# Nanobody replacements against a DUF5615 family PIN-like protein

The target was a DUF5615 family PIN-like protein from Synechococcus elongatus.

Target sequence: MKLLIDENLSPLLAQYAEQRRGYIAEAVHNIGFKRTSDEEIFAYAITHQQVVVTINYKDFLYLAQRLDPHPGVIVIREAGLSRSQQWERLDAALEYLEDLGTDLINQILEVKGIAEFRILQIPPL

Starting nanobody, numbered sequentially along the chain: QVQLVESGGGLVQAGGSLRLSCAASGSIISGNLVGWYRQAPGKQRELVAAIASSGKTVYADSVKGRFTLSRDNAKNTVYLQMNSLKPEDTAVYYCNVVAERSYWGQGTQVTVSS

Predicted starting complex, target first:
Amino acid sequence: MKLLIDENLSPLLAQYAEQRRGYIAEAVHNIGFKRTSDEEIFAYAITHQQVVVTINYKDFLYLAQRLDPHPGVIVIREAGLSRSQQWERLDAALEYLEDLGTDLINQILEVKGIAEFRILQIPPL
Amino acid sequence: QVQLVESGGGLVQAGGSLRLSCAASGSIISGNLVGWYRQAPGKQRELVAAIASSGKTVYADSVKGRFTLSRDNAKNTVYLQMNSLKPEDTAVYYCNVVAERSYWGQGTQVTVSS
Repeated sequence: MKLLIDENLSPLLAQYAEQRRGYIAEAVHNIGFKRTSDEEIFAYAITHQQVVVTINYKDFLYLAQRLDPHPGVIVIREAGLSRSQQWERLDAALEYLEDLGTDLINQILEVKGIAEFRILQIPPL
Repeated sequence: QVQLVESGGGLVQAGGSLRLSCAASGSIISGNLVGWYRQAPGKQRELVAAIASSGKTVYADSVKGRFTLSRDNAKNTVYLQMNSLKPEDTAVYYCNVVAERSYWGQGTQVTVSS
């Protein structure tokens, strides 16, 4: 599983995912995507087989319903998180997925808290 | 009822070029996200090129620099210019338009011989 960290999250999350958990990860901040729409971000992620990590549930839900297949989306639902809190949520989400032994193809993982997760099939089966 | 029709596929030698077209029977090309997917036998369908509503384009690394996606809003058509074709580009190519729902064409076969 490869990660793409959306622009509304700290780009250091990509570094932490790589150094601490061994994931291949990029941050939108680091690939020259200034003033880039969620359409462009998701199209890039799909072409590079990356799971998007974002706080923008609504726009990525809309896109995930219409772009089939996609590698998946991790949505951190909590607002106003510090950088360390963002990592805590991503770290917990990655551990949860490792424990399940599943990919996120055509799925959205909602991270509602450190121990509160929901997986949605999008588009539905 | 809006339909997408792909055309321009065929058999070509490695190193050759093809231009695919995706024509819409209604006005759904302008202002919408359009993607070109391909599917080889036994493989999952993959997005190789997309043009956003803004006009910005995104390409898979495997085709970047060889494929060019463009849009003609007056003709309700998008084009995929494919240059320097390789045998691994062999697939059925599908056009996708993301509007109020997702629209898909029937596909056009591209075969690149070595």

Every structure and outcome here was computed, and nothing said about binding was measured.

## Step 1: A52Y and Y59L

Replacing the binder's Ala52 with tyrosine and Tyr59 with leucine, both in CDR2, gave a design that ranked far worse than the start. Ala52 had rested against target Glu40, while Tyr59 only grazed target Thr47 and His48. The variant could not be placed reliably. A large ring may not have fitted where a methyl group sat, but the two replacements could not be judged separately.

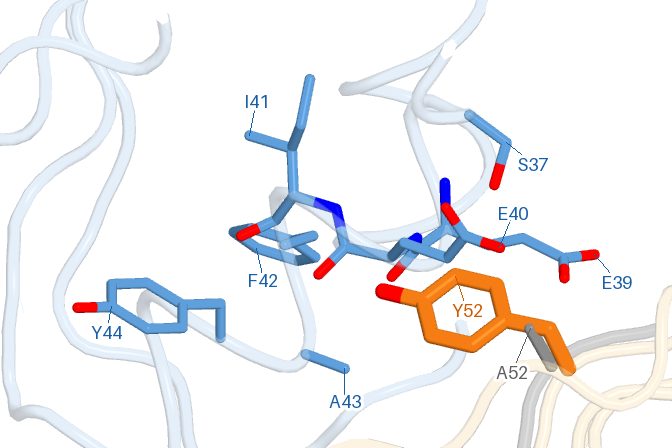
A52Y laid onto the earlier pose near target Glu39, Glu40 and Ala43, with the old side chain gray, the new one orange and target residues blue. Dashes in these pictures mark polar contacts in a single prediction; the description keeps to bonds found in a majority of the models.

## Step 2: S30A and K56R

S30A in CDR1 and K56R in CDR2 together ranked level with the start, which remained the running best. Binder position 30 made no lasting contact as either residue. Lys56 had lain against target Glu40 and formed a salt bridge with it. Arg56 touched both Glu40 and target Phe33 but lacked the bridge, and binder Asp61 lost its hydrogen bond to target His48. The gains and losses may have canceled.

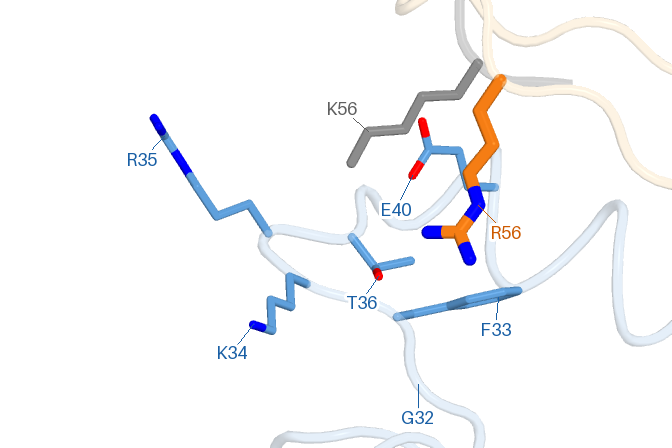
K56R beside target Phe33, Lys34 and Glu40.

## Step 3: L33R

With L33R in CDR1, the design ranked about the same as the running best and was not kept. Binder Leu33 had nestled against target Glu39 and Leu67, but the variant docked differently. Arg33 lay against target Gly22 and Tyr23, formed a salt bridge with target Glu98, and hydrogen-bonded to the backbone of target Arg21, close to that residue's like charge. The tie therefore gave no evidence that arginine suited the original site.

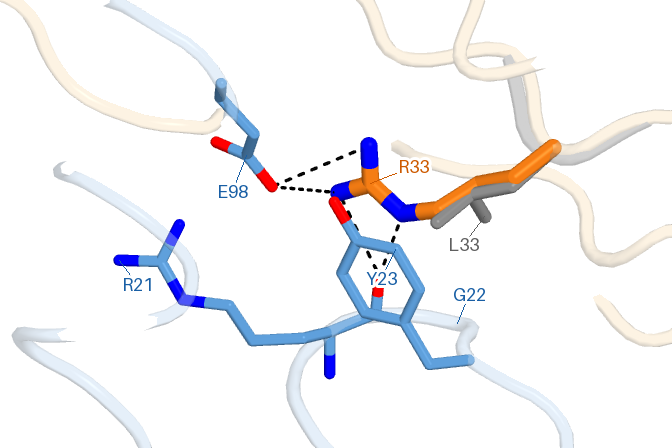
L33R near target Arg21, Gly22, Tyr23 and Glu98, with the old binder laid onto the new pose.

## Step 4: V58R

V58R in CDR2 scored far below the running best. The binder's Val58 had sat against Ala43 and Tyr44 on a target helix, and with arginine the prediction gave no dependable arrangement. That patch offered a methyl group and an aromatic ring, probably a poor setting for a charged group that is costly to strip of water.

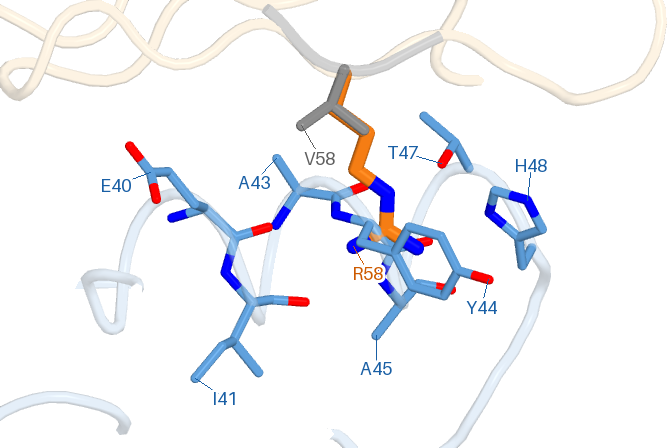
V58R laid onto the earlier pose near target Glu40, Ala43 and Tyr44.

## Step 5: S102Y

The CDR3 replacement S102Y was computed to be strongly unfavorable. Binder Ser102 had leaned on target Arg66 and hydrogen-bonded to its backbone, whereas the tyrosine variant had no trustworthy pose. Tyrosine also carries a hydroxyl, but much farther from the main chain, so it presumably could not make the same close approach.

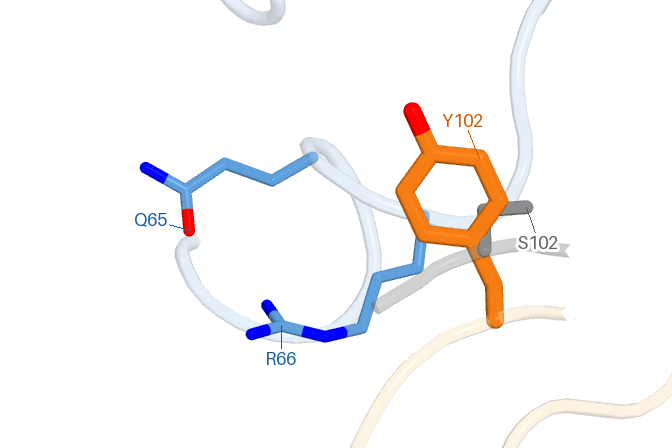
S102Y beside target Gln65 and Arg66.

## Step 6: N96D

N96D, at the base of CDR3, ranked worse than the running best. The binder's Asn96 had only brushed target Arg66 and Leu67, and the aspartate variant could not be docked with confidence. Such slight contacts did not explain the loss, although a charge in a sheltered position might have been costly even with an arginine nearby.

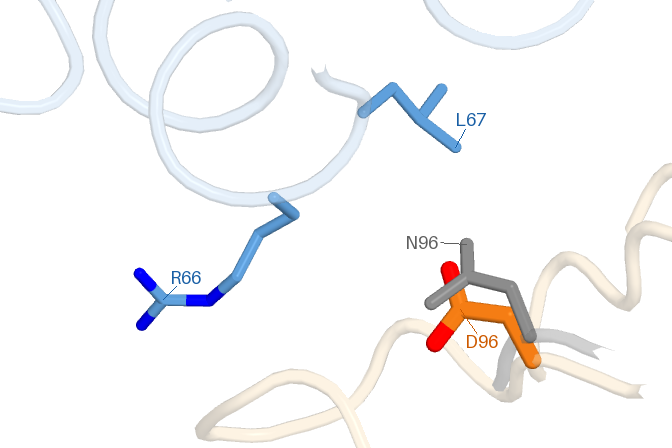
N96D near target Arg66 and Leu67.

## Step 7: L33N and N96D

Combining L33N with N96D produced a design that ranked far lower than the running best. No reliable pose remained to show what became of binder Leu33's contact with target Glu39 and Leu67, or of Asn96 at the edge of the interface. N96D had been less damaging alone, which suggested that a short, polar asparagine at 33 added to the penalty.

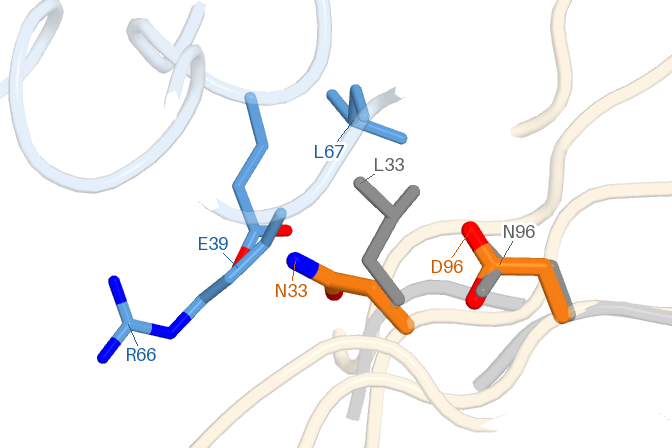
L33N and N96D laid onto the earlier pose near target Glu39, Arg66 and Leu67.

## Step 8: L33V and Y59N

The pair L33V and Y59N underperformed the running best in silico by a wide margin, and its placement was uncertain. Valine kept binder position 33 hydrophobic but may have been too short to span target Glu39 and Leu67. Asparagine removed the ring of binder Tyr59, which had been marginally in touch with target Thr47 and His48. Either replacement could have been responsible.

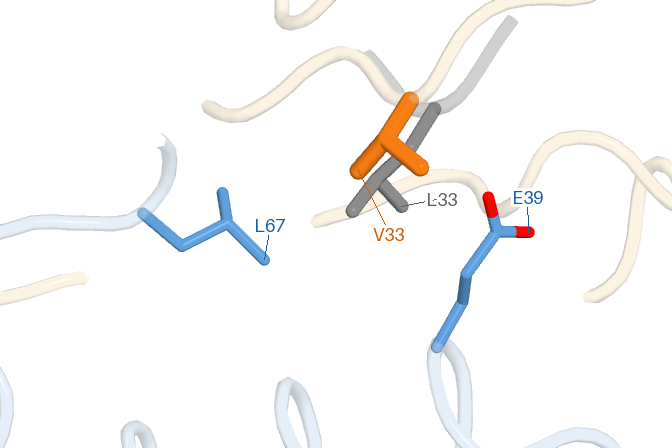
L33V beside target Glu39 and Leu67.

## Step 9: L33Y

On its own, L33Y ranked far worse than the running best. The binder's leucine had fitted against target Glu39 and Leu67, but the tyrosine variant yielded no credible complex. A rigid, flat ring may have been unable to occupy the space filled by a branched aliphatic side chain.

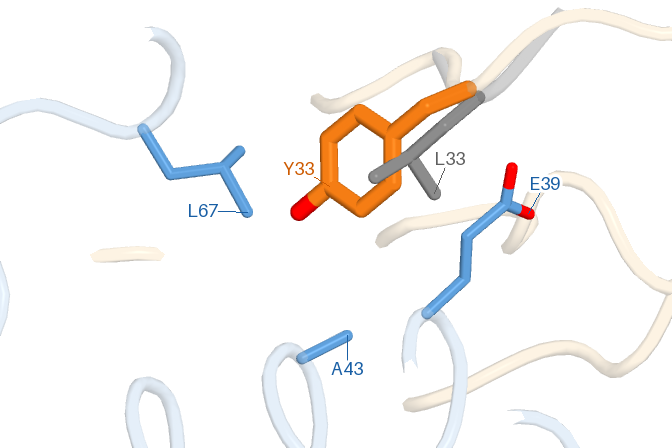
L33Y laid onto the earlier pose near target Glu39, Ala43 and Leu67.

## Step 10: V98F

V98F in CDR3 also scored far below the running best. Binder Val98 had been tucked against target Arg66 and Leu67, where a helix gave way to a loop, and phenylalanine left the docking unresolved. The extra bulk may have pushed CDR3 away from the target, straining the neighboring backbone hydrogen bonds from binder Ala99 and Glu100.

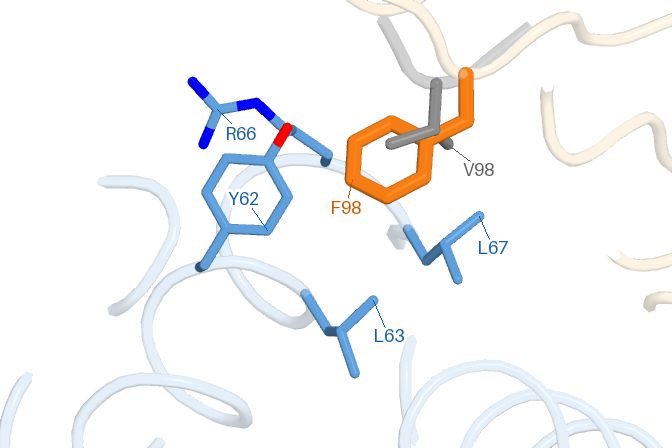
V98F among target Tyr62, Leu63, Arg66 and Leu67.

## Step 11: A52H and N96E

Together, A52H and N96E were computed to be highly unfavorable, and no convincing pose emerged. Histidine put a ring where binder Ala52 had met target Glu40, and glutamate put a charge where binder Asn96 had skimmed target Arg66 and Leu67. Both echoed earlier losses, with tyrosine at 52 and aspartate at 96, but neither was isolated here.

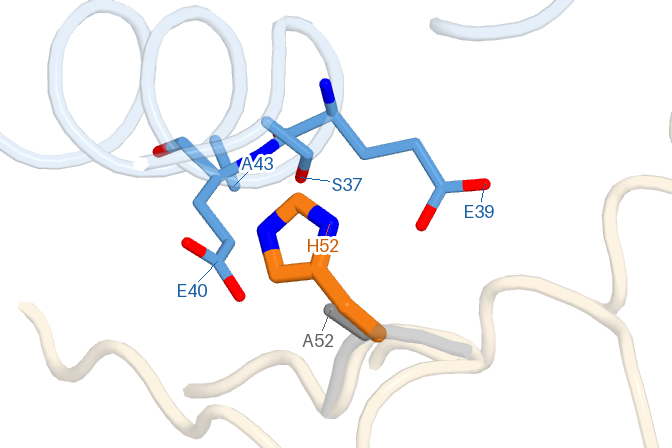
A52H laid onto the earlier pose near target Ser37, Glu39, Glu40 and Ala43.

## Step 12: S102T

The conservative replacement S102T ranked lower than the running best. Binder Thr102 kept the hydrogen bond to the backbone of target Arg66 but lost serine's close fit against that residue. Taken with the tyrosine result, this suggested a position with little tolerance for added bulk, even a methyl group.

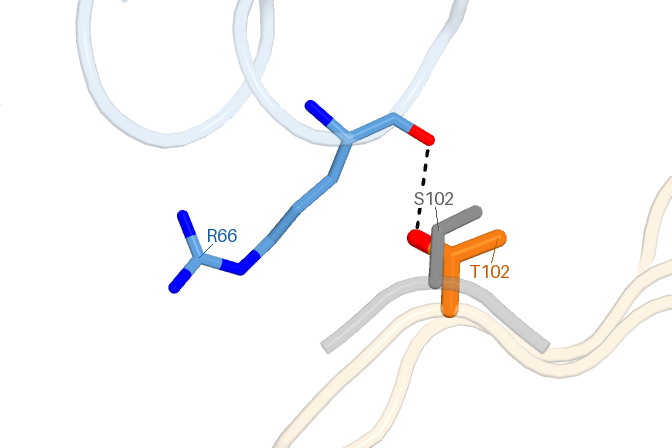
S102T beside target Arg66.

## Step 13: L33W

L33W underperformed heavily in silico, leaving the start as the running best. Binder Leu33's contacts with target Glu39 and Leu67 gave way to a prediction with no settled pose. Like tyrosine, tryptophan was probably too large for this spot. No variant at position 33 had retained the original docking with confidence.

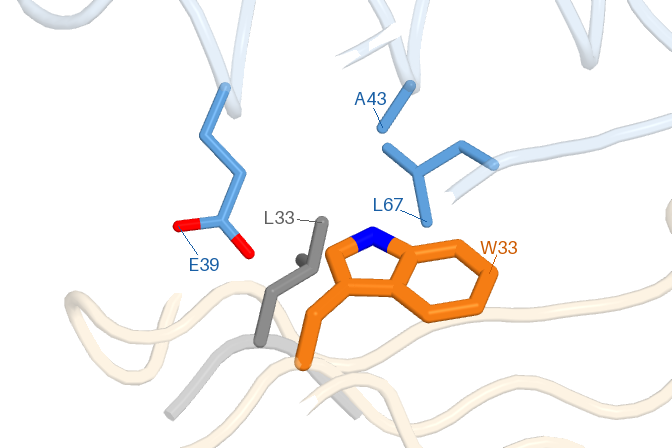
L33W near target Glu39, Ala43 and Leu67.

## Step 14: K56R and E100S

K56R in CDR2, paired with E100S in CDR3, ranked better and became the running best. Binder Arg56 reached target Phe33, as in step 2, but this time also preserved the contact and salt bridge that lysine had made with target Glu40. Its broad guanidinium group could plausibly serve both a ring and a carboxylate.

Binder Ser100 kept the hydrogen bond to target Arg66 that Glu100 had made through its backbone, so that bond did not need the acidic side chain. Neither replacement was tested alone, and K56R had brought no gain alongside S30A, so the credit belonged to the pair.

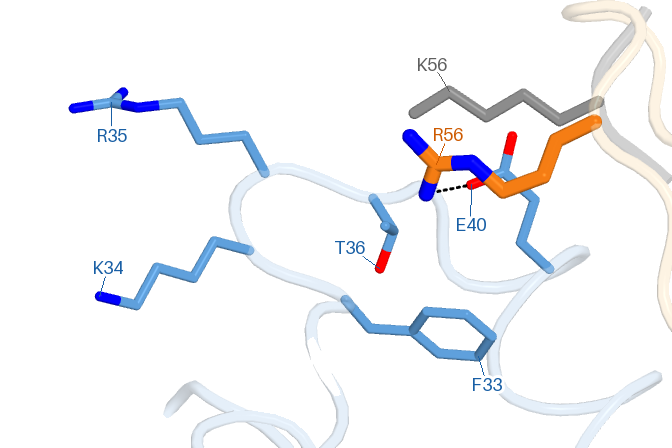
K56R near target Phe33, Lys34 and Glu40.

## Step 15: V58F

Added to that design, V58F outperformed it in silico by a large margin and was carried forward as the running best. Binder Phe58 retained valine's contacts with target Ala43 and Tyr44 and extended to target Phe33 and Glu40. The ring apparently filled a nonpolar surface between helix and loop that valine had covered only partly. Since the long arginine had fared so poorly here, the gain probably reflected hydrophobic, aromatic character as well as reach.

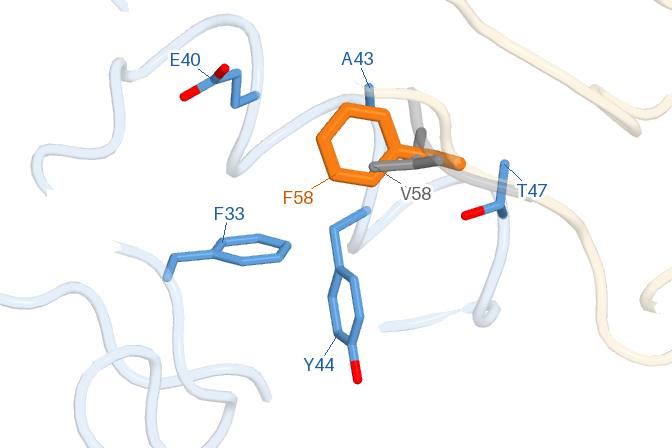
V58F among target Phe33, Glu40, Ala43, Tyr44 and Thr47.

## Step 16: S53K and R101W

S53K in CDR2 with R101W in CDR3 scored below the running best, and both were dropped. Binder Ser53 had hydrogen-bonded to target Glu39 through its backbone and its hydroxyl. Lys53 kept the backbone bond, lay along Glu39 and traded the hydroxyl bond for a salt bridge. Binder Arg101 had lightly touched target Arg66, while Trp101 found no stable partner. The new salt bridge did not secure a gain, though the loss could not be assigned to either replacement.

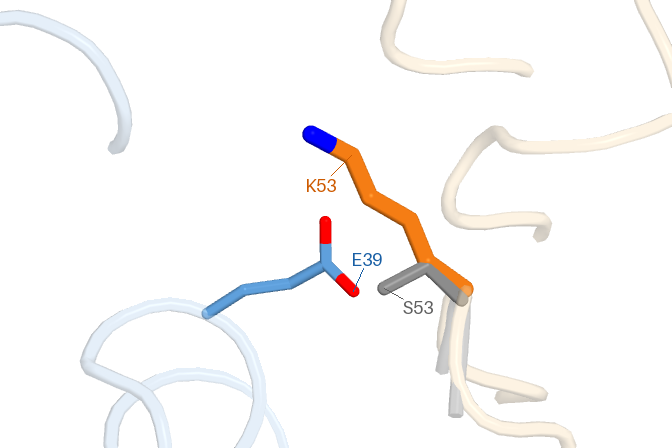
S53K beside target Glu39.

## The final design

The best design overall came from step 15 and carried K56R, V58F and E100S. It ranked far better than the start, and its interface was predicted with confidence.

Final sequence: QVQLVESGGGLVQAGGSLRLSCAASGSIISGNLVGWYRQAPGKQRELVAAIASSGRTFYADSVKGRFTLSRDNAKNTVYLQMNSLKPEDTAVYYCNVVASRSYWGQGTQVTVSS

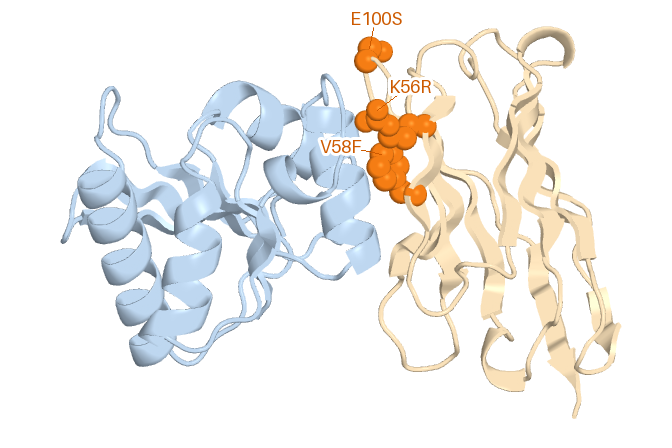
The whole final complex, with the target pale blue, the binder pale orange and the side chains that differ from the start as orange spheres.

## What this target wants from a binder

The predictions favored an aromatic residue at binder position 58, covering target Phe33, Glu40, Ala43 and Tyr44. Beside it, Arg56, which arrived together with Ser100, formed a salt bridge with target Glu40 and in the final model also hydrogen-bonded to the backbone of target Lys34. Small CDR2 residues completed this region, with binder Ala52 against target Glu40, and Ser53 and Ser54 hydrogen-bonding to target Glu39 and Glu40 respectively.

Around target Arg66 and Leu67, the predictions favored a close fit, with leucine at binder position 33, valine at 98 and serine at 102. Binder Ala99 and Ser100 contributed backbone hydrogen bonds, both to target Arg66 and the former also to target Tyr62. The framework took part too, though these positions were never varied: binder Tyr37, Gln44 and Arg45 met target Pro69, Arg45 paired with target Asp68, and Leu47 lay against target Ile46 and Thr47.

The computed results argued against aromatic rings at binder positions 33, 98 and 102, even threonine at 102, arginine at 58 and aspartate at 96. Rings at 52, glutamate at 96 and the loss of Tyr59 were also suspect, but appeared only in paired replacements. Added bulk was clearly favored at position 58, where it extended an existing nonpolar contact.